A binder for this site on a DUF3168 domain-containing protein from Sphingobium faces a mixed surface of strands, loops and a little helix, where greasy side chains lie among charged ones. Covering the greasy parts also strips water from their polar neighbours, a cost the binder has to repay.

Target: MTSPTNQPLAHRRFKLLRRPPESIRPASPRPQRRDCQGQLLAALDGLTGETGAVEQATLRPWCSATFVGAQHHIMLRITGENAAQQAETLSTSLGEADFKLRGHIVADLAVDEVRPEENGDVTITLVVLTIEDW

Starting binder: SEEEFEEYLEEAKEEAYEELEEAESREEIRDALERVIKEAIRVARKEYGFPNSYIDRLIEALMEIKIEFKNR

A model of the two together, with the target as the first chain:
Amino acid sequence: MTSPTNQPLAHRRFKLLRRPPESIRPASPRPQRRDCQGQLLAALDGLTGETGAVEQATLRPWCSATFVGAQHHIMLRITGENAAQQAETLSTSLGEADFKLRGHIVADLAVDEVRPEENGDVTITLVVLTIEDW
Amino acid sequence: SEEEFEEYLEEAKEEAYEELEEAESREEIRDALERVIKEAIRVARKEYGFPNSYIDRLIEALMEIKIEFKNR
Repeated sequence: MTSPTNQPLAHRRFKLLRRPPESIRPASPRPQRRDCQGQLLAALDGLTGETGAVEQATLRPWCSATFVGAQHHIMLRITGENAAQQAETLSTSLGEADFKLRGHIVADLAVDEVRPEENGDVTITLVVLTIEDW
Repeated sequence: SEEEFEEYLEEAKEEAYEELEEAESREEIRDALERVIKEAIRVARKEYGFPNSYIDRLIEALMEIKIEFKNR
């Protein structure tokens, strides 16, 4: 018994990239969005000071018909003998922070996980939603 | 529940219109919209417990209001 239609297709963004085999578009007019995450990371660096560092930062597009945005996943590592207390203080500061990014709105910032490590460090995972303000 | 979200969404949109009506510059519009979006998400998550799929719809609706004021 085989039925190719008994499985629903996975939902995904509808914008399929064309795959022309020899069509090359140098200097393609795609807006750069790296500036948003770069600004966000710089602001976070100011908040973490010397005791924390961005260990990892990724993003994925977050768009609809009416806006263009990004979902950022950022991993911070807090070190030192008081890392747990510093992580708690930082988490509070992050919830109160007013990030002013050029050309972008920080729509939401959530501390997704606070994970103590065996060596006394703490890893903080953030999910940040940004919206392009053009 | 969908009905509860739709009532909340309408309230959030009315608040956004009130805030944006007072704004007189692009910077004030940006600041007002940012305030409304952040507060609307906070209330939706912490007081109503709406899931992320509803949060996406909330943001989408509020950004439509921004487009209306951008064209003024």

Nothing here is measured in an experiment: the structures and all effects on binding are computed predictions. The starting design, a helical minibinder of 72 residues, has no reliably placed position on the target. Every mutation is in the binder.

## Variant 1: positions 30 and 34

Helix 2 takes tyrosine in place of Arg30 and phenylalanine in place of Glu34; neither original has assignable contacts. The variant ranks worse than the start. Its placement is also uncertain, so no contact explains the decline.

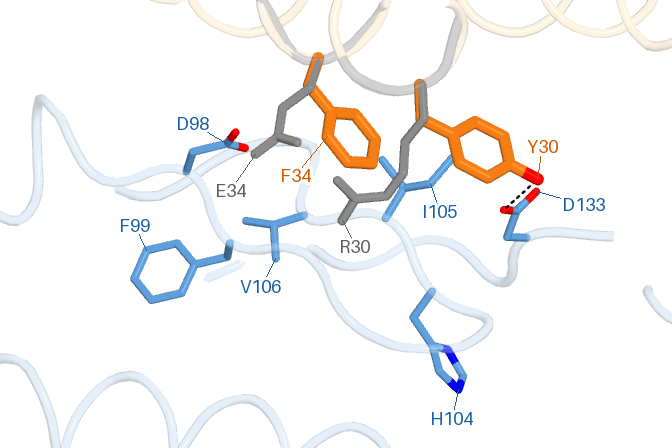
Tyr30 and Phe34 near target Phe99, Ile105 and Asp133, with the old binder overlaid on the new pose; old side chains are gray, new ones orange and target residues blue. Dashes in these pictures mark polar contacts in a single prediction; the text counts only contacts that most of the models share.

## Variant 2: positions 38 and 70

Next come tyrosine in place of Lys38 on helix 2 and arginine in place of Lys70 on helix 3, both without known partners. The pair is predicted to impair binding. No dependable pose emerges, and the two effects cannot be separated.

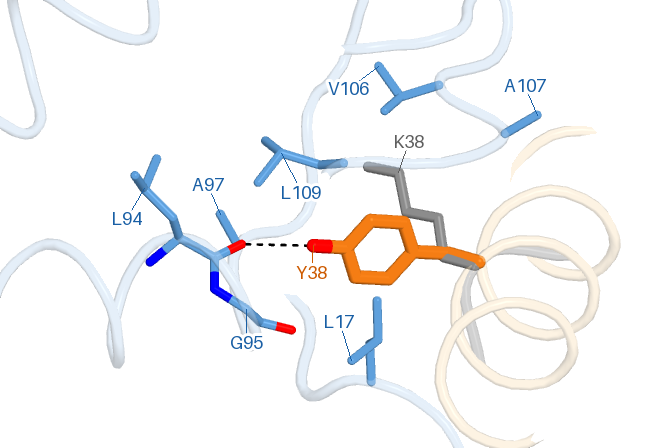
Tyrosine in place of Lys38 near target Gly95, Ala97 and Val106, with the old binder overlaid.

## Variant 3: positions 41 and 60

This variant has phenylalanine in place of Ile41 on helix 2 and glutamine in place of Glu60 on helix 3, whose contacts are undefined. The ranking hardly moves. The binder remains unplaced, and the start is retained.

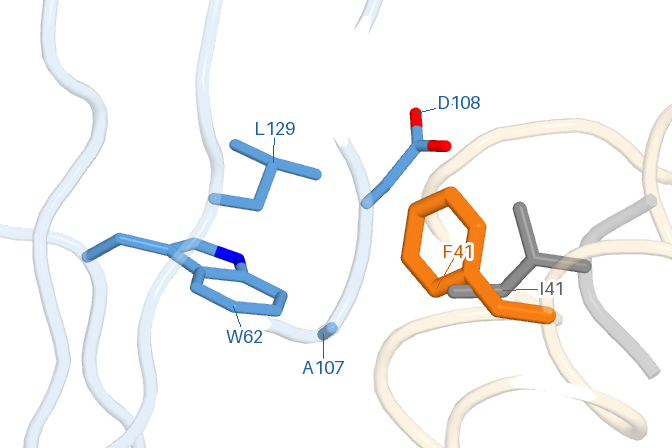
Phenylalanine in place of Ile41 near target Trp62, Ala107 and Asp108.

## Variant 4: position 26

Isoleucine in place of Arg26 removes a helix 2 charge with no established partner. The mutation is predicted to be tolerated, without benefit. Docking stays ambiguous, and it is not kept.

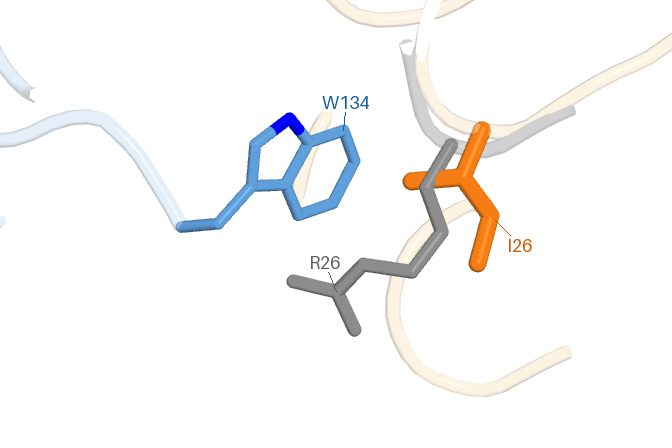
Isoleucine in place of Arg26 near target Trp134, with the old binder overlaid.

## Variant 5: position 66

Helix 3 receives isoleucine in place of Lys66, likewise without assignable contacts. Predicted binding is about the same. This hydrophobic substitution also leaves the pose unresolved, so the start remains the running best.

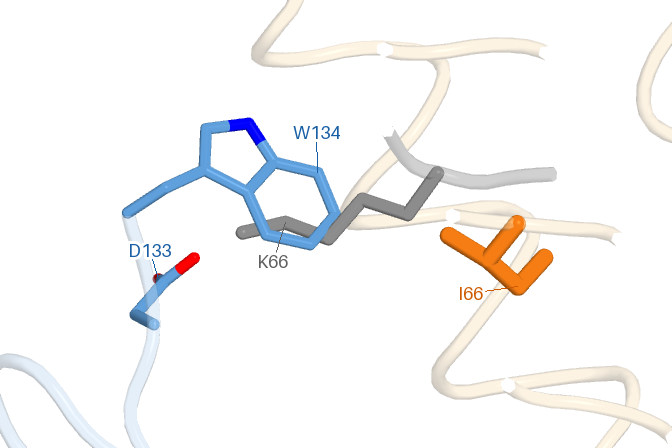
Isoleucine in place of Lys66 near target Asp133 and Trp134.

## Variant 6: position 34

Glutamine in place of Glu34, whose partners are unknown, keeps the shape and removes the charge. The variant ranks better and becomes the running best.

A defined pose appears, with Gln34 hydrogen-bonding to the target backbone at Phe99 and Val106 and resting against Val106. An amide can both donate and accept hydrogen bonds, whereas a carboxylate only accepts them and is costly to bury. That probably lets glutamine pair with this exposed backbone.

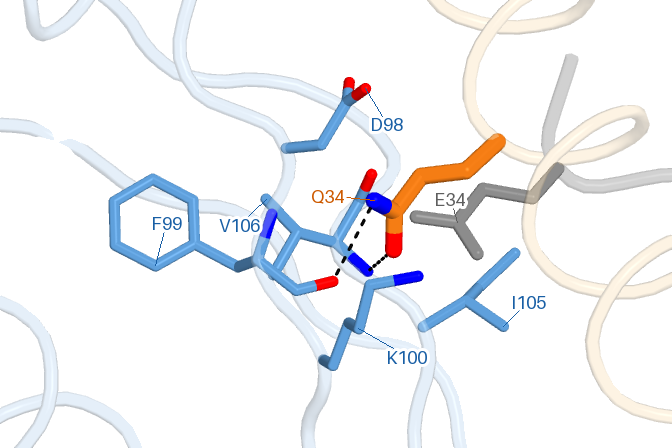
Glutamine in place of Glu34 near target Phe99, Ile105 and Val106.

## Variant 7: positions 34 and 45

Helix 2 gets lysine in place of Gln34 and lysine in place of Arg45. The glutamine bonds to target Phe99 and Val106, and the arginine forms a salt bridge with target Asp108. The variant is predicted to bind more weakly. Its pose is no longer reliable; losing the amide is a plausible cause, though the mutation at 45 may contribute.

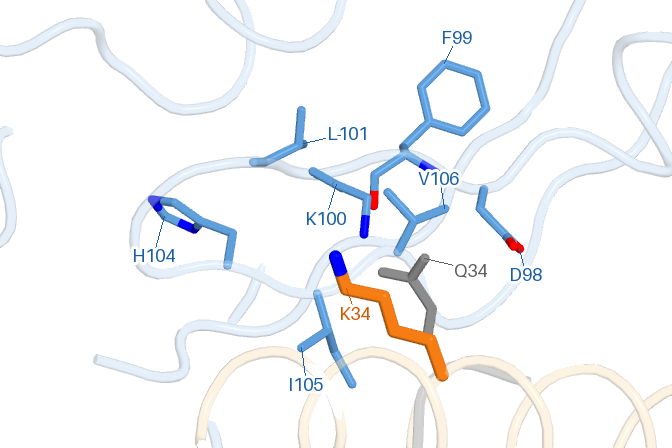
Lysine in place of Gln34 near target Phe99 and Val106, with the variant overlaid on the earlier pose.

## Variant 8: positions 56 and 60

Helix 3 takes methionine in place of Asp56 and tyrosine in place of Glu60. Asp56 grazes target Trp62, while Glu60 lies against target Ser64 and Phe67 and hydrogen-bonds to Thr66. Together the mutations are predicted to be damaging.

Met56 now meets target Leu129 and Tyr60 meets Trp62. This packing, even with gains by binder Lys38 and Ile59, may not repay the lost loop contacts.

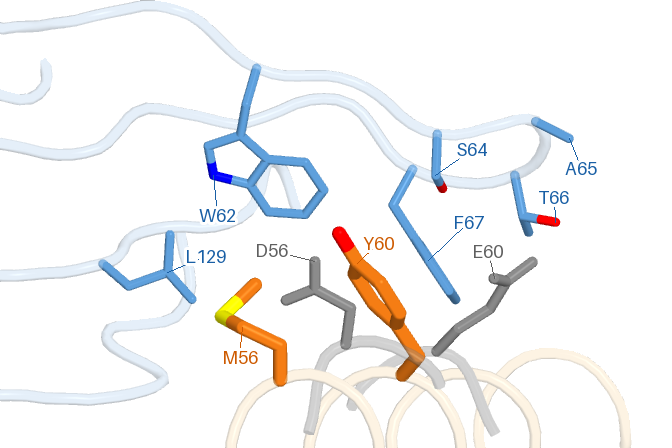
Met56 and Tyr60 near target Trp62, Thr66, Phe67 and Leu129.

## Variant 9: positions 30 and 60

Here the mutations are valine in place of Arg30, which leans on target Ile105, and arginine in place of Glu60, which contacts target Ser64, Thr66 and Phe67. The variant ranks level with the running best and is not kept.

The binder shifts, bringing Val30 against target Asp133 and Trp134, while Arg60 only skims the loop. Binder Lys38 gains a salt bridge to target Asp98, but binder Lys66 loses its own to Asp133. Such trades seem to cancel.

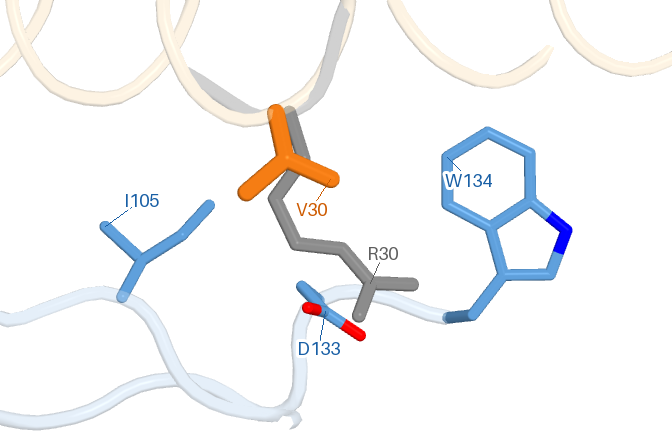
Valine in place of Arg30 near target Ile105, Asp133 and Trp134, with the old binder overlaid.

## Variant 10: position 38

Serine in place of Lys38 shortens a side chain that hydrogen-bonds to the backbone of target Ala97. Binding is predicted to be worse. Ser38 bonds to the target backbone at Val106 instead, and presumably lacks the reach to serve the Ala97 loop.

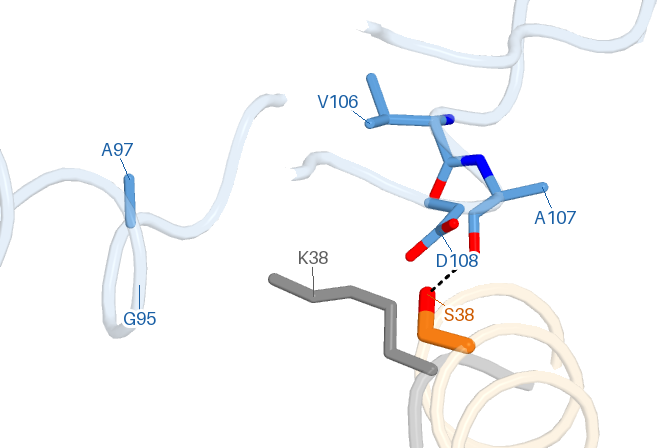
Serine in place of Lys38 near target Ala97 and Val106.

## Variant 11: position 38

Methionine in place of Lys38 puts a long, uncharged chain where lysine bonds to target Ala97. The exchange is predicted to be tolerated, with no net gain. Met38 settles against target Val106 and Ala107, so flexible packing can apparently offset the lost hydrogen bond. The running best keeps lysine.

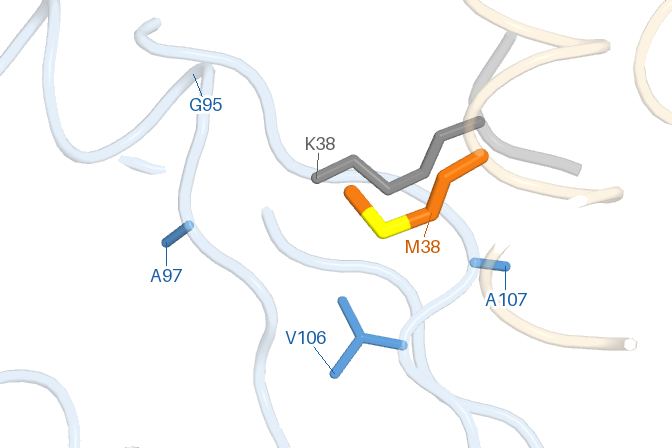
Methionine in place of Lys38 near target Ala97, Val106 and Ala107.

## Variant 12: position 34

Leucine in place of Gln34 removes the amide that bonds to the backbone of target Phe99 and Val106. The variant ranks worse, and its placement becomes uncertain. Leucine has similar bulk but no polar tip, which suggests that the hydrogen bonds matter more than filling the space.

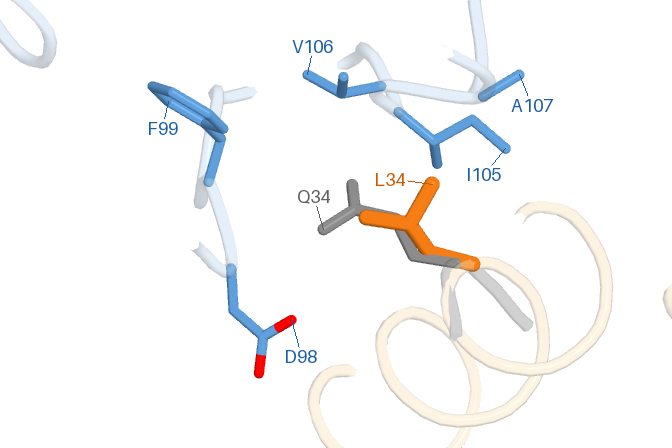
Leucine in place of Gln34 near target Phe99 and Val106, with the variant overlaid on the earlier pose.

## Variant 13: positions 38 and 70

This variant carries phenylalanine in place of Lys38 and isoleucine in place of Lys70. The lysines bond to the target backbone at Ala97 and Trp134, respectively. Weaker binding is predicted.

The pose moves, with Phe38 against target Gly95, Val106, Asp108 and Leu109, and Ile70 lacking any lasting partner. Either the rigid ring or the lost bond to Trp134 could be responsible.

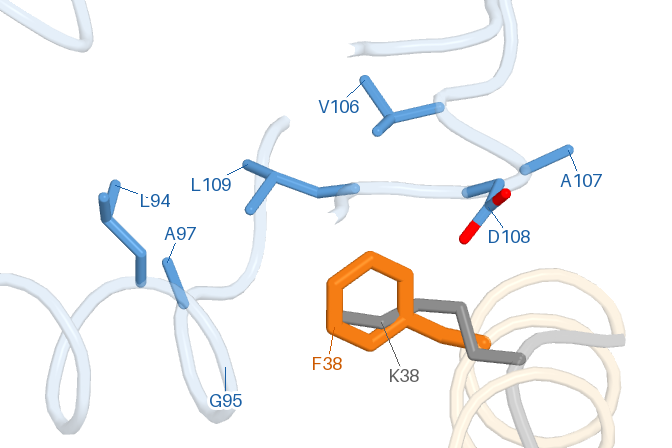
Phenylalanine in place of Lys38 near target Gly95, Val106, Asp108 and Leu109.

## Variant 14: position 38

Glutamate in place of Lys38 reverses the charge of the residue bonded to target Ala97. This is predicted to impair binding. The binder is displaced, and Glu38 only brushes target Val106 and Ala107. A carboxylate cannot donate to a backbone carbonyl, and target Glu96, Asp98 and Asp108 may repel it.

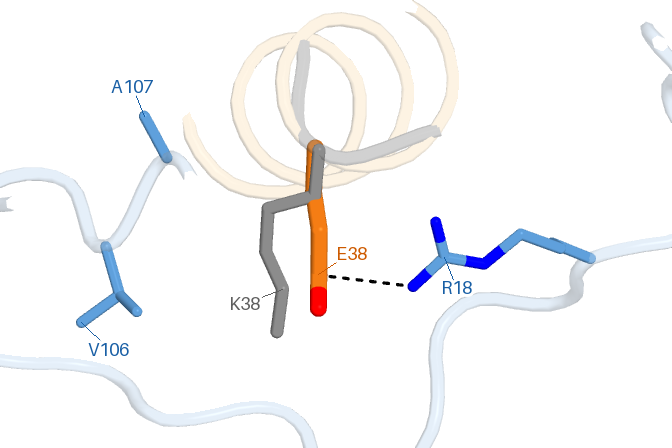
Glutamate in place of Lys38 near target Arg18, Val106 and Ala107, with the old binder overlaid.

## Variant 15: positions 38 and 45

Glutamate in place of Lys38 now comes with alanine in place of Arg45. The originals engage target Ala97 and Asp108, respectively. The variant ranks far worse and has no dependable pose. Since Glu38 alone costs less, the Arg45 salt bridge probably helps hold the binder, at least in this background.

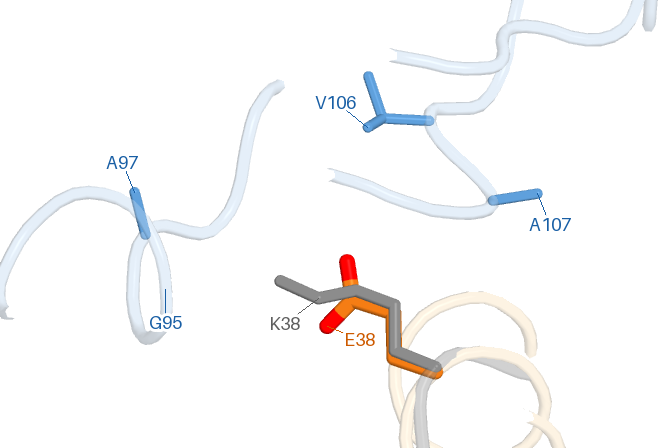
Glutamate in place of Lys38 near target Ala97 and Val106, with the variant overlaid on the earlier pose.

## Variant 16: position 33

Helix 2 takes glutamate in place of Leu33, which rests on target Ile105. The variant is predicted to bind worse. The docking loses its definition, perhaps because a charge sits poorly against this hydrophobic side chain.

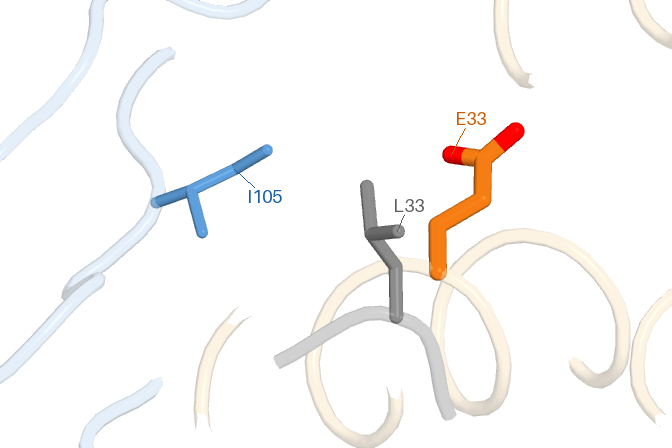
Glutamate in place of Leu33 near target Ile105.

## Variant 17: position 41

Asparagine in place of Ile41 changes a residue lying against target Asp108. The mutation is predicted to be advantageous and joins Gln34 in the running best.

Asn41 hydrogen-bonds to target Asp108 and the backbone of Ala107, likely satisfying polar groups that isoleucine merely covers. Binder Lys38 also gains a bond to the backbone of target Glu96 and a salt bridge with Asp98, although binder Glu60 leaves target Phe67.

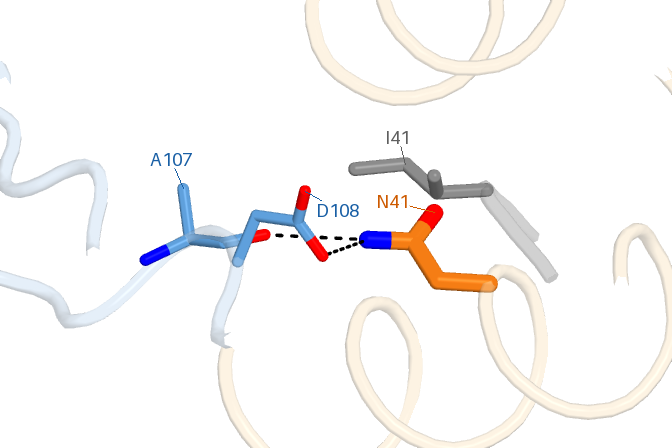
Asparagine in place of Ile41 near target Ala107 and Asp108.

## Variant 18: position 55

Glycine in place of Ile55 deletes a helix 3 side chain that only lightly contacts target Asp108. The variant ranks worse.

Gly55 has no stable partner, and the binder slides: Asn41 loses its hydrogen bond to target Asp108, and Lys38 its links to target Glu96 and Asp98. Glycine may loosen the helix or the binder's core, disturbing the interface indirectly.

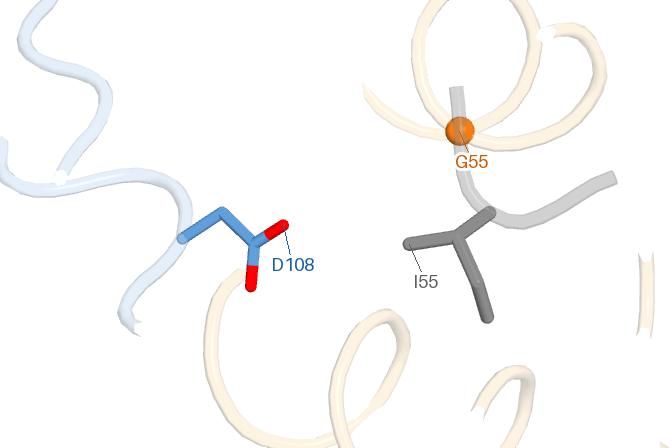
Glycine in place of Ile55 near target Asp108.

## Variant 19: positions 37 and 66

The mutations are leucine in place of Ile37 on helix 2 and tyrosine in place of Lys66 on helix 3. Ile37 touches target Ala107, while Lys66 lies against target Ile105 and forms a salt bridge with Asp133. The pair is predicted to improve binding greatly, and both are kept.

Leu37 still contacts Ala107. Tyr66 covers Ile105 and Asp133 and hydrogen-bonds to the latter, while binder Lys70 gains a salt bridge with that aspartate. A ring with a hydroxyl plausibly suits this greasy and acidic patch, and leucine favors helices, but neither mutation is tested alone.

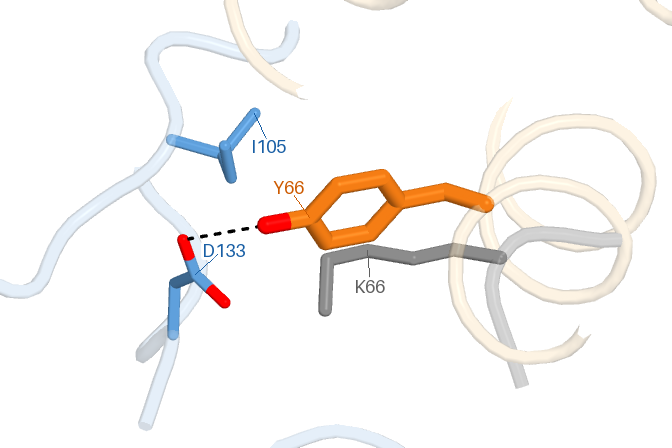
Tyrosine in place of Lys66 near target Ile105 and Asp133.

## What the target asks of a binder

The best design overall carries Gln34, Leu37, Asn41 and Tyr66. It ranks far better than the start, and its interface is modelled with confidence.

Final binder: SEEEFEEYLEEAKEEAYEELEEAESREEIRDALQRVLKEANRVARKEYGFPNSYIDRLIEALMEIYIEFKNR

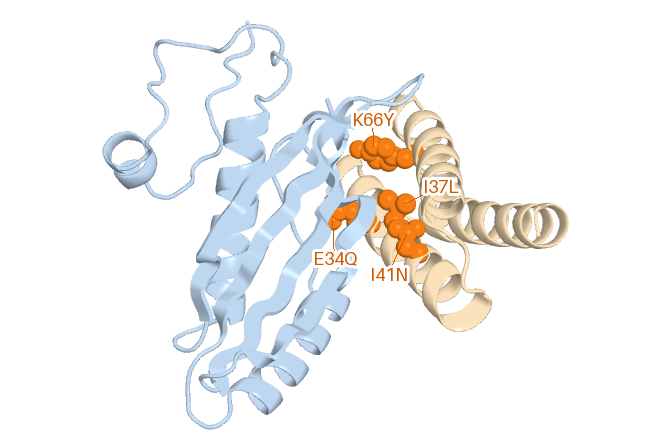
The final complex, with the target pale blue, the binder pale orange and the changed side chains as orange spheres.

The predictions favor amides along helix 2 that pair with the target's backbone: glutamine at 34 for Phe99 and Val106, and asparagine at 41 for Ala107 and the neighbouring Asp108. Position 38 suits a long, flexible chain, with lysine reaching target Glu96, Ala97 and Asp98, and methionine tolerated in an earlier design. Binder Arg45 pairs with target Asp108, and Arg30 and Lys70 with Asp133.

Hydrophobic packing complements these bonds. Binder Leu33, Met63 and Tyr66 cover target Ile105, with the tyrosine also bonding to Asp133, and Leu37 sits on Ala107. Binder Met63 and Ile67 meet target Phe67, though neither position is varied here.

The predictions argue against replacing the amide at 34, putting an acid at 33 or 38, shortening 38 to serine, or placing glycine at 55. They also disfavor the tested pairs that put an aromatic ring at 38 or 60, where the share of each mutation remains unknown.